Shaping a nanobody against an Enterococcus amidase

The starting design is a 114-residue nanobody that sits against a helix and neighbouring loops of N-acetylmuramoyl-L-alanine amidase from Enterococcus thailandicus. All structures and effects on binding described here are computed, and none has been tested by experiment.

Target sequence: MVKIINNSVCRGVAGKRVGNVKGVVIHNTWTNTTAEQEMNRLACMSAKQLEAGFAHYYADENTIVRTEDTFNRAWHVANTDGNNSYIGYEVRGNRETPKAVFLQAEQNIFWQAAQDLRFYGLPVNR

Starting nanobody, numbered sequentially along its chain: QVQLQESGGGLVQAGGSLRLSCAASGSISSSDYVGWYRQAPGKQREFVAISYNGITNYAGSVKGRFTISRDNAKNTVYLQMNSLEPEDTAVYYCNVYQNDNDYWGQGTQVTVSA

The nanobody's Y33, in CDR1, lies against target Q115, R118 and F119. In CDR2, I50 touches target R118 and F119, I55 touches target F71 and F119, and N57 rests on F119 while hydrogen bonding to its backbone. From CDR3, Y97 leans on target R118 and D102 forms a salt bridge with it. Framework residue F47 covers target G121. Every change below is made in the nanobody, on the best design so far, called the reference.

1. What happens with I55V, T56I and Y97W, where I55 rests on target F71 and F119, T56 grazes that pair, and Y97 meets target R118? Predicted binding is reduced. The variant cannot be placed reliably on the target, so no contact explains the loss and no single change can be blamed.

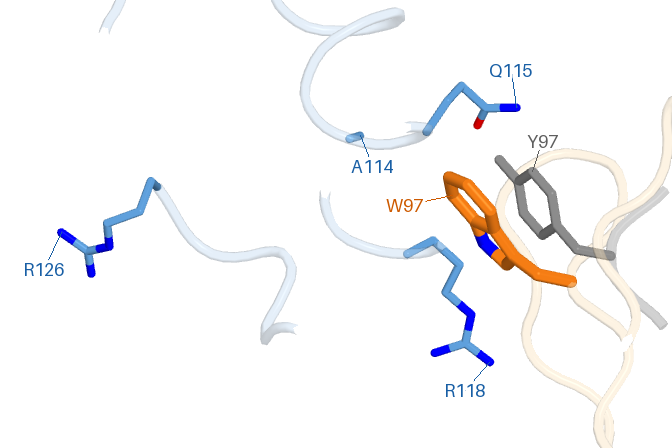
Y97W is shown near target A114, Q115, R118 and R126, with the old side chain gray, the new one orange and target residues blue. Each close-up shows one of several predicted models, with close polar atoms joined by dashes; the text counts only contacts that most of the models share.

2. Y33, I55 and N57 all touch target F119, so how does the design fare with Y33V, I55R and N57V? It is a poorer predicted binder, with an uncertain position on the target. Valine's side chain cannot hydrogen bond as asparagine's does, which may matter at 57, but the three effects cannot be separated.

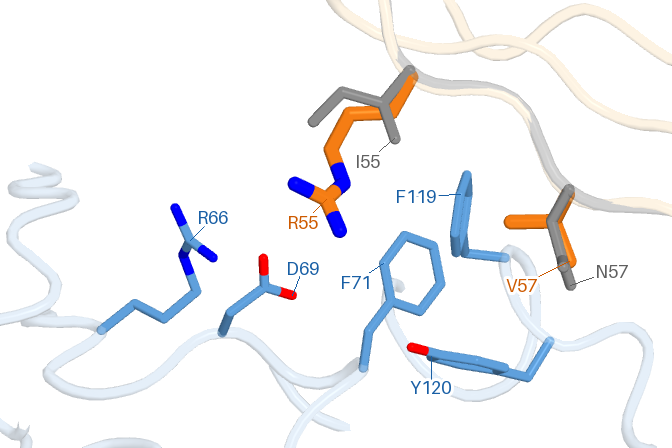
I55R and N57V are laid onto the earlier pose beside target R66, D69, F71, F119 and Y120.

3. What about I55K and T56L, at the two positions facing target F71 and F119? Predicted binding is improved, and this becomes the reference. K55 keeps contact with F119 and forms a salt bridge with target D69, while L56 remains at the fringe. The new charge pair is a plausible reason, although leucine may contribute too.

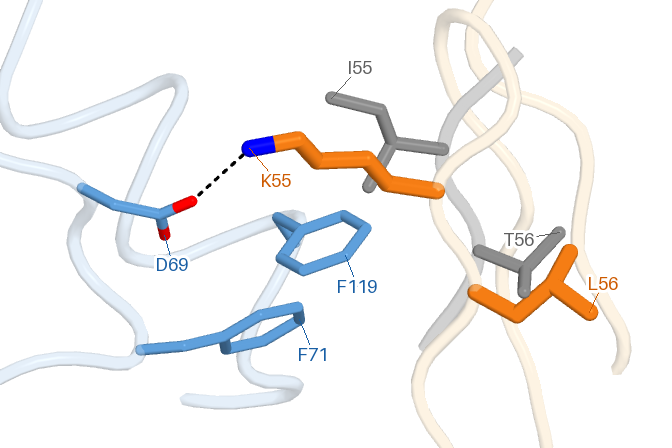
I55K and T56L appear with target D69, F71 and F119.

4. Does S31L matter, given that this CDR1 serine has no lasting contact with the target? The change is predicted to be damaging and is dropped. No dependable arrangement of the complex emerges, and the contacts offer no explanation.

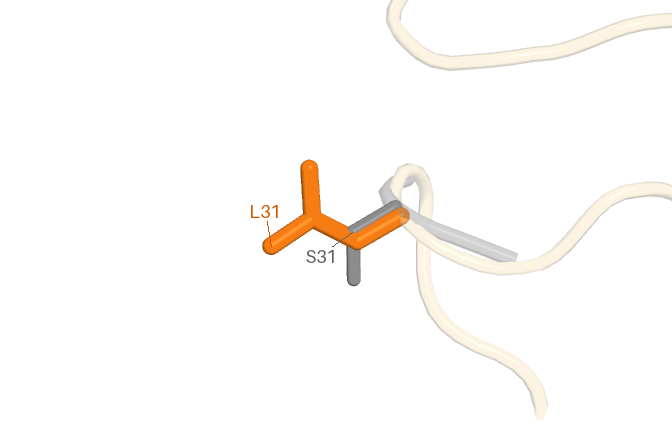
S31L is shown with no target residue close enough to draw.

5. K55 pairs with target D69, L56 brushes target F71 and F119, and N99 has no steady partner, so what follows from K55I, L56T and N99G? Predicted affinity is much lower, and the binding geometry is unresolved. Isoleucine cannot keep the salt bridge and glycine may loosen CDR3, though neither effect is isolated here.

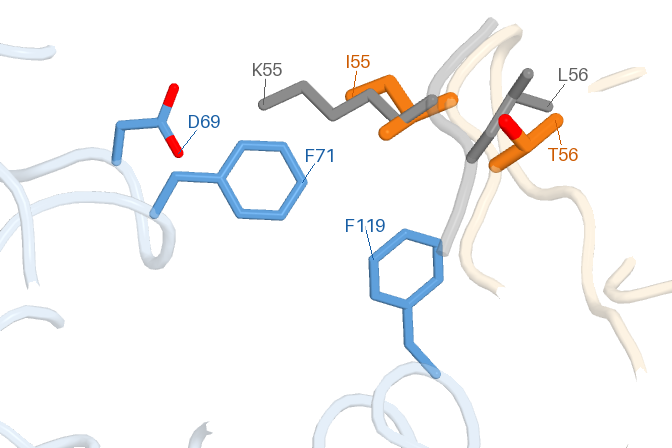
K55I and L56T are drawn beside target D69, F71 and F119.

6. How does I50T fare, putting a smaller, polar side chain where isoleucine meets target R118 and F119? This is a far poorer predicted binder, without a trustworthy placement. Perhaps this particular reference depends on the nonpolar contact that isoleucine supplies.

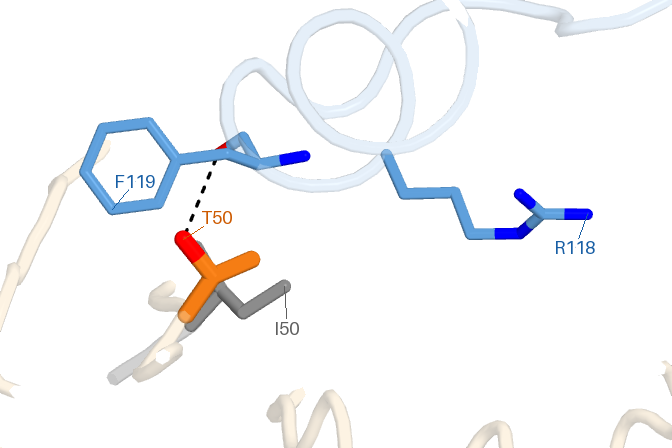
I50T is shown against target R118 and F119.

7. What comes of Y33V, K55R and Y97F, when Y33 now touches target R118 and F119, K55 target D69 and F119, and Y97 target Q115 and R118? The combination is predicted to be advantageous and becomes the reference. The nanobody shifts, setting V33 against target Q115 and R118, and F97 against those two plus A114 and V124. R55 keeps lysine's partners, hydrogen bonds to target T70 and lies against target R66 despite their like charges. Elsewhere, S31 gains a backbone hydrogen bond to target Q115, Y52 hydrogen bonds to target Q112 and touches Q115, and I50 leaves target R118. Broader engagement of the helix probably helps, but the credit belongs to the set. V33 and R55 also appeared in trial 2, so their company seems to matter.

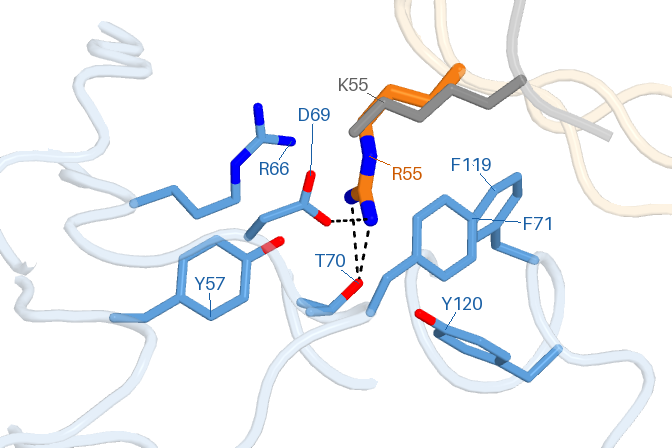
K55R is shown among target Y57, R66, D69, T70, F71, F119 and Y120.

8. With F97 lying across target A114, Q115, R118 and V124, what does F97I do? Predicted binding is sharply reduced, and no clear docking position is found. Both residues are nonpolar, so shape is the likely issue: a flat phenyl ring may cover this patch in a way that a shorter, branched chain cannot.

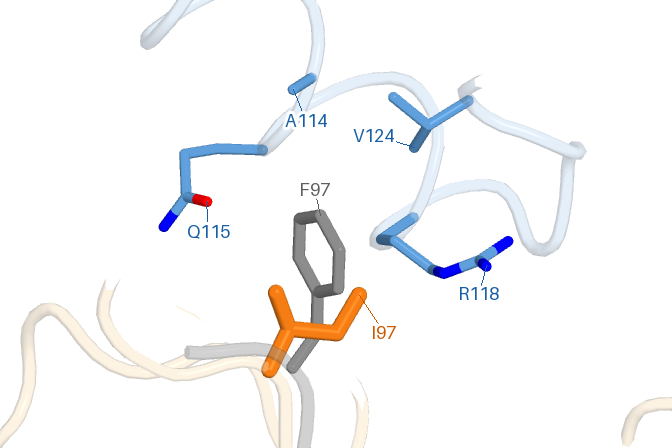
F97I is laid onto the earlier pose beside target A114, Q115, R118 and V124.

9. What is the effect of D100S, removing a CDR3 charge that only skims target A114? Predicted binding is essentially unchanged, and the reference keeps D100. Serine makes no persistent contact, which suggests that this position contributes little to the interface.

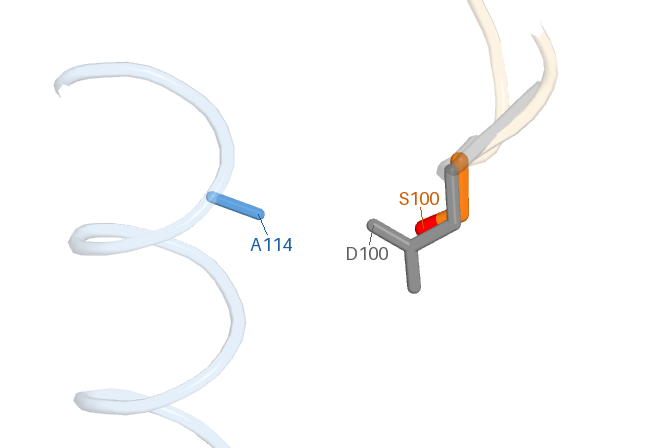
D100S appears next to target A114.

10. I50 now rests only on target F119, so what does the larger side chain of I50Y bring? Predicted affinity is much lower. Tyrosine reaches target R118 as well as F119, and V33 gains contact with target F119, while R55 no longer lies against target R66. These contacts do not explain so large a loss, although the ring may be too bulky for the site.

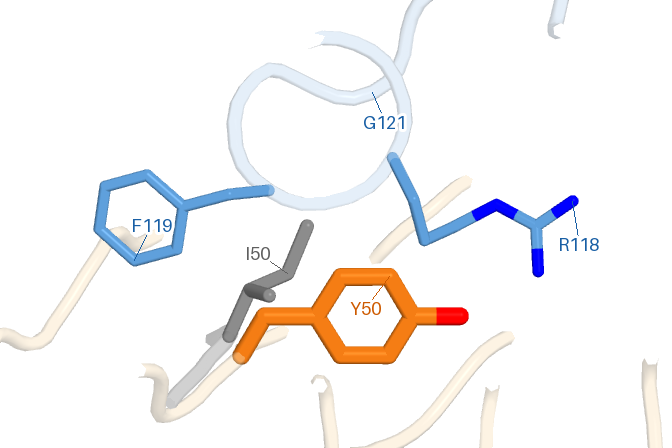
I50Y is drawn with target R118, F119 and G121.

11. How do V33Y, Y52V and R55Y fare, where V33 touches target Q115 and R118, Y52 hydrogen bonds to target Q112, and R55 engages target D69 and T70? The variant is a poorer predicted binder. The nanobody shifts, and all three new residues touch target F119, but the polar links from 52 and 55 are gone. Y33 and I50 meet target R118, while S31 loses its bond to target Q115 and F97 leaves target A114. The loss of several polar contacts together is a likely cause.

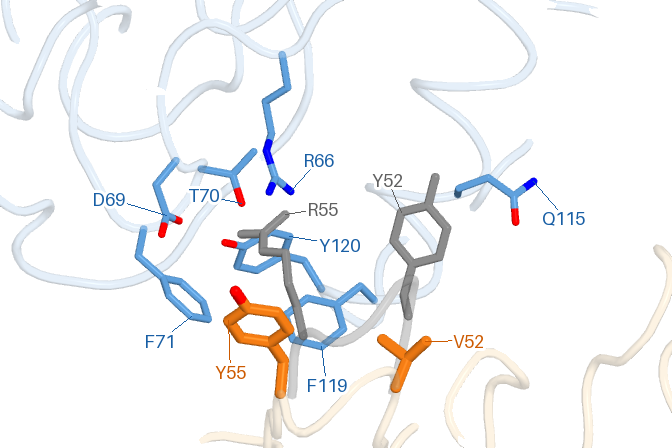
R55Y and Y52V are shown near target R66, D69, T70, F71, Q115, F119 and Y120.

12. What if D102Y puts an aromatic ring in place of the aspartate paired with target R118? The change is predicted to be severely damaging, and the model settles on no convincing complex. Neutral tyrosine cannot form a salt bridge, so this charge pair probably helps anchor CDR3.

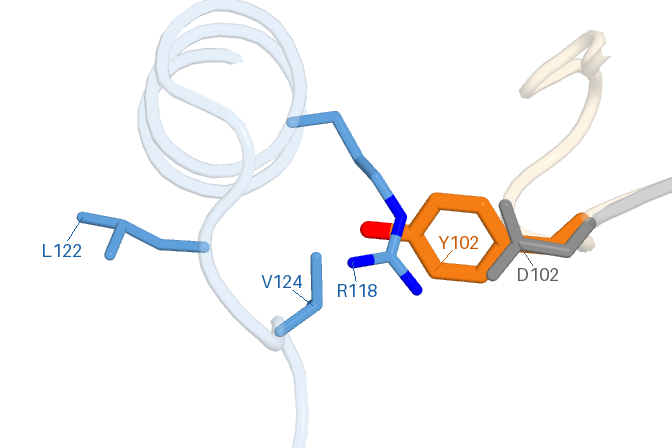
D102Y is laid onto the earlier pose near target R118, L122 and V124.

13. S31 has a backbone hydrogen bond to target Q115 and L56 lightly touches target F71 and F119, so what do S31N and L56T do? Predicted binding is greatly reduced, with no reliable placement. A backbone bond need not depend on the side chain, and L56 is peripheral, so the contacts leave this result unexplained.

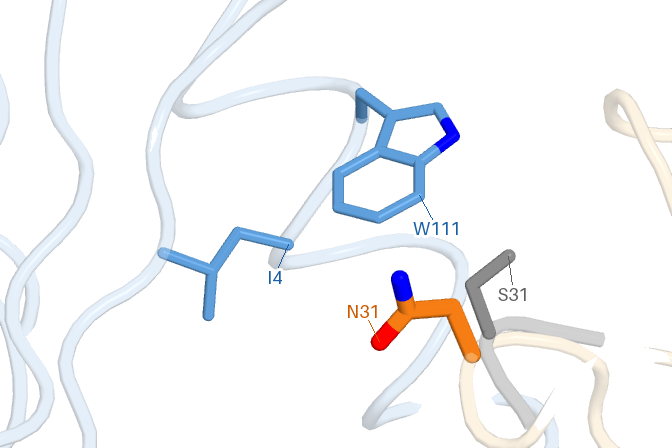
S31N appears beside target I4 and W111.

14. What follows from Y52I and L56F, when Y52 contacts target Q112, Q115 and F119 and L56 sits at the edge of the interface? The result is a far poorer predicted binder whose orientation is uncertain. Isoleucine lacks both tyrosine's ring and a hydroxyl to offer target Q112, a plausible cost, though F56 may share the responsibility.

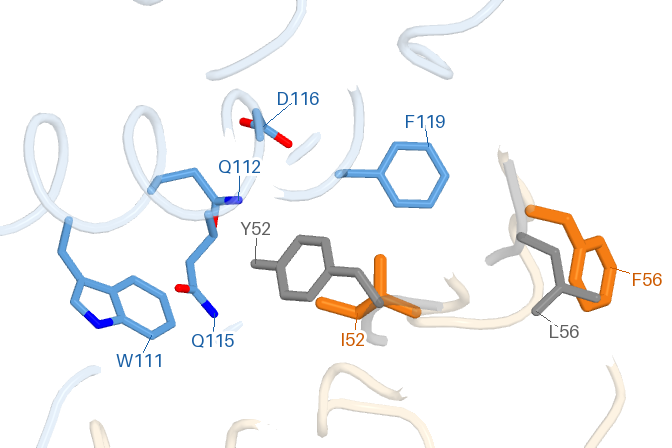
Y52I and L56F are drawn with target W111, Q112, Q115, D116 and F119.

15. How does R55L fare alone, replacing the arginine that reaches target R66, D69, T70 and F119? Predicted affinity is lower. Leucine keeps only the F119 contact, while the nanobody's N53 gains a hydrogen bond to target N6. Arginine's salt bridge and hydrogen bond appear to outweigh any repulsion from target R66.

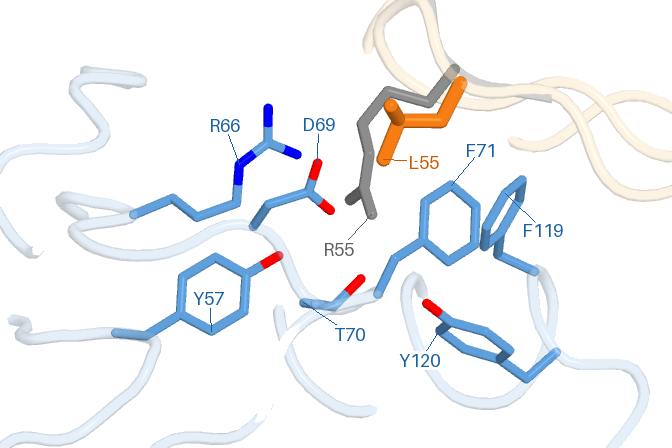
R55L is shown among target Y57, R66, D69, T70, F71, F119 and Y120.

16. What does N53D do, adding a negative charge where asparagine scarcely reaches target N6? Predicted binding is improved, and the variant becomes the reference. D53 hydrogen bonds to target N6, and R55 switches its salt bridge from target D69 to target D116. A carboxylate is a strong hydrogen bond acceptor, and it may also offset the positive charge of nanobody R55 and target R66.

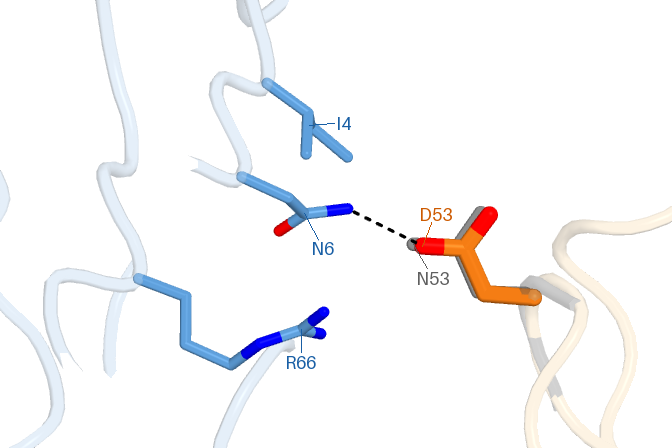
N53D appears with target I4, N6 and R66.

17. I50 rests on target F119, L56 grazes target F71 and F119, and Q98 has no regular partner, so what comes of I50T, L56T and Q98R? The set is predicted to be tolerated, with no clear gain, and the reference stays. T50 still touches target F119 and hydrogen bonds to its backbone, while T56 and R98 remain peripheral. S31 and N99 gain contacts with target W111, and R55 stops resting on target R66. The new bond may compensate for threonine's smaller nonpolar surface, though both the reference and the accompanying changes differ from trial 6.

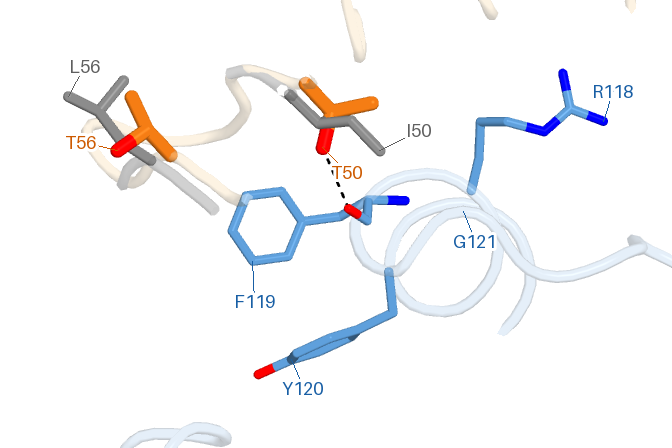
I50T and L56T are drawn beside target R118, F119, Y120 and G121.

18. What happens when S31L, at the backbone link to target Q115, is paired with L56T, at the margin of target F71 and F119? Predicted affinity is much lower, and the complex is poorly defined. This trial alone cannot tell which change is responsible.

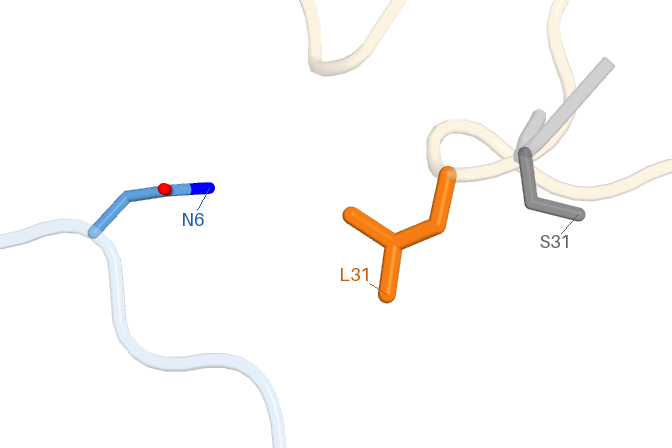
S31L is shown near target N6.

19. And what does S31L do by itself, at that same link to target Q115? Predicted binding is about unchanged, so the reference keeps serine. L31 preserves the backbone bond and touches target I4. The loss in trial 18 therefore points to L56T, at least alongside L31, for reasons the contacts do not reveal. The contrast with trial 4 shows how the same change can fare differently on another reference.

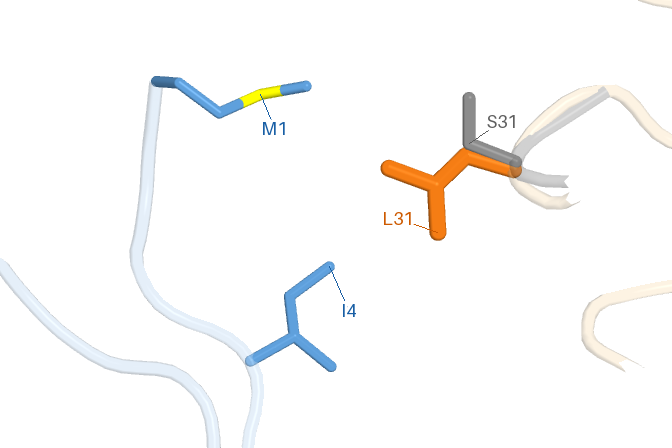
S31L appears beside target M1 and I4.

The best design overall comes from trial 16 and carries Y33V, N53D, I55R, T56L and Y97F. It is a far better predicted binder than the start, with moderate confidence in its modelled interface.

Final sequence: QVQLQESGGGLVQAGGSLRLSCAASGSISSSDVVGWYRQAPGKQREFVAISYDGRLNYAGSVKGRFTISRDNAKNTVYLQMNSLEPEDTAVYYCNVFQNDNDYWGQGTQVTVSA

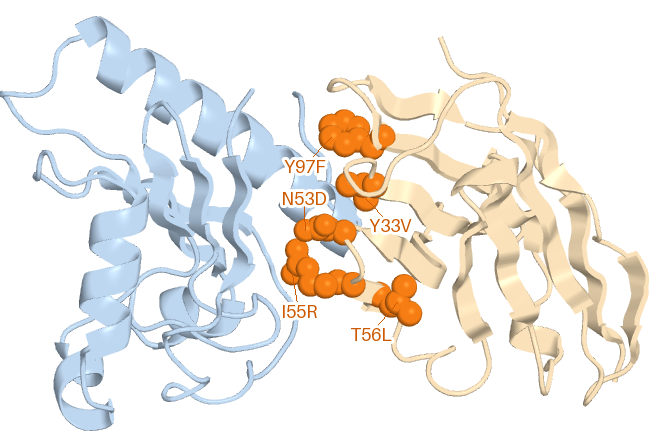
The whole final complex shows the target in pale blue and the nanobody in pale orange, with side chains that differ from the start as orange spheres.

The predictions favor a binder that surrounds target Q115, R118 and F119. Around target R118, they favor the negative charge of D102 and the phenyl ring of F97, accompanied by a small V33 and hydrogen bonds from nanobody Y37 and N95. Around target F119, they favor a compact residue such as isoleucine at 50, with N57 bonding to the target backbone and F47 covering nearby target G121. Polar partners extend this core: a long, positive side chain at 55 for target D69 or D116, aspartate at 53 for target N6, and a backbone bond from 31 to target Q115. Y52 adds a hydrogen bond to target Q112, although it, like positions 33 and 57, was only changed in combination.

The predictions disfavor tyrosine at 50 or 102, isoleucine at 97 and an uncharged side chain at 55. Leucine at 31 and threonine at 50 or 56 call for caution, since each is predicted to be tolerated in one setting and damaging in another.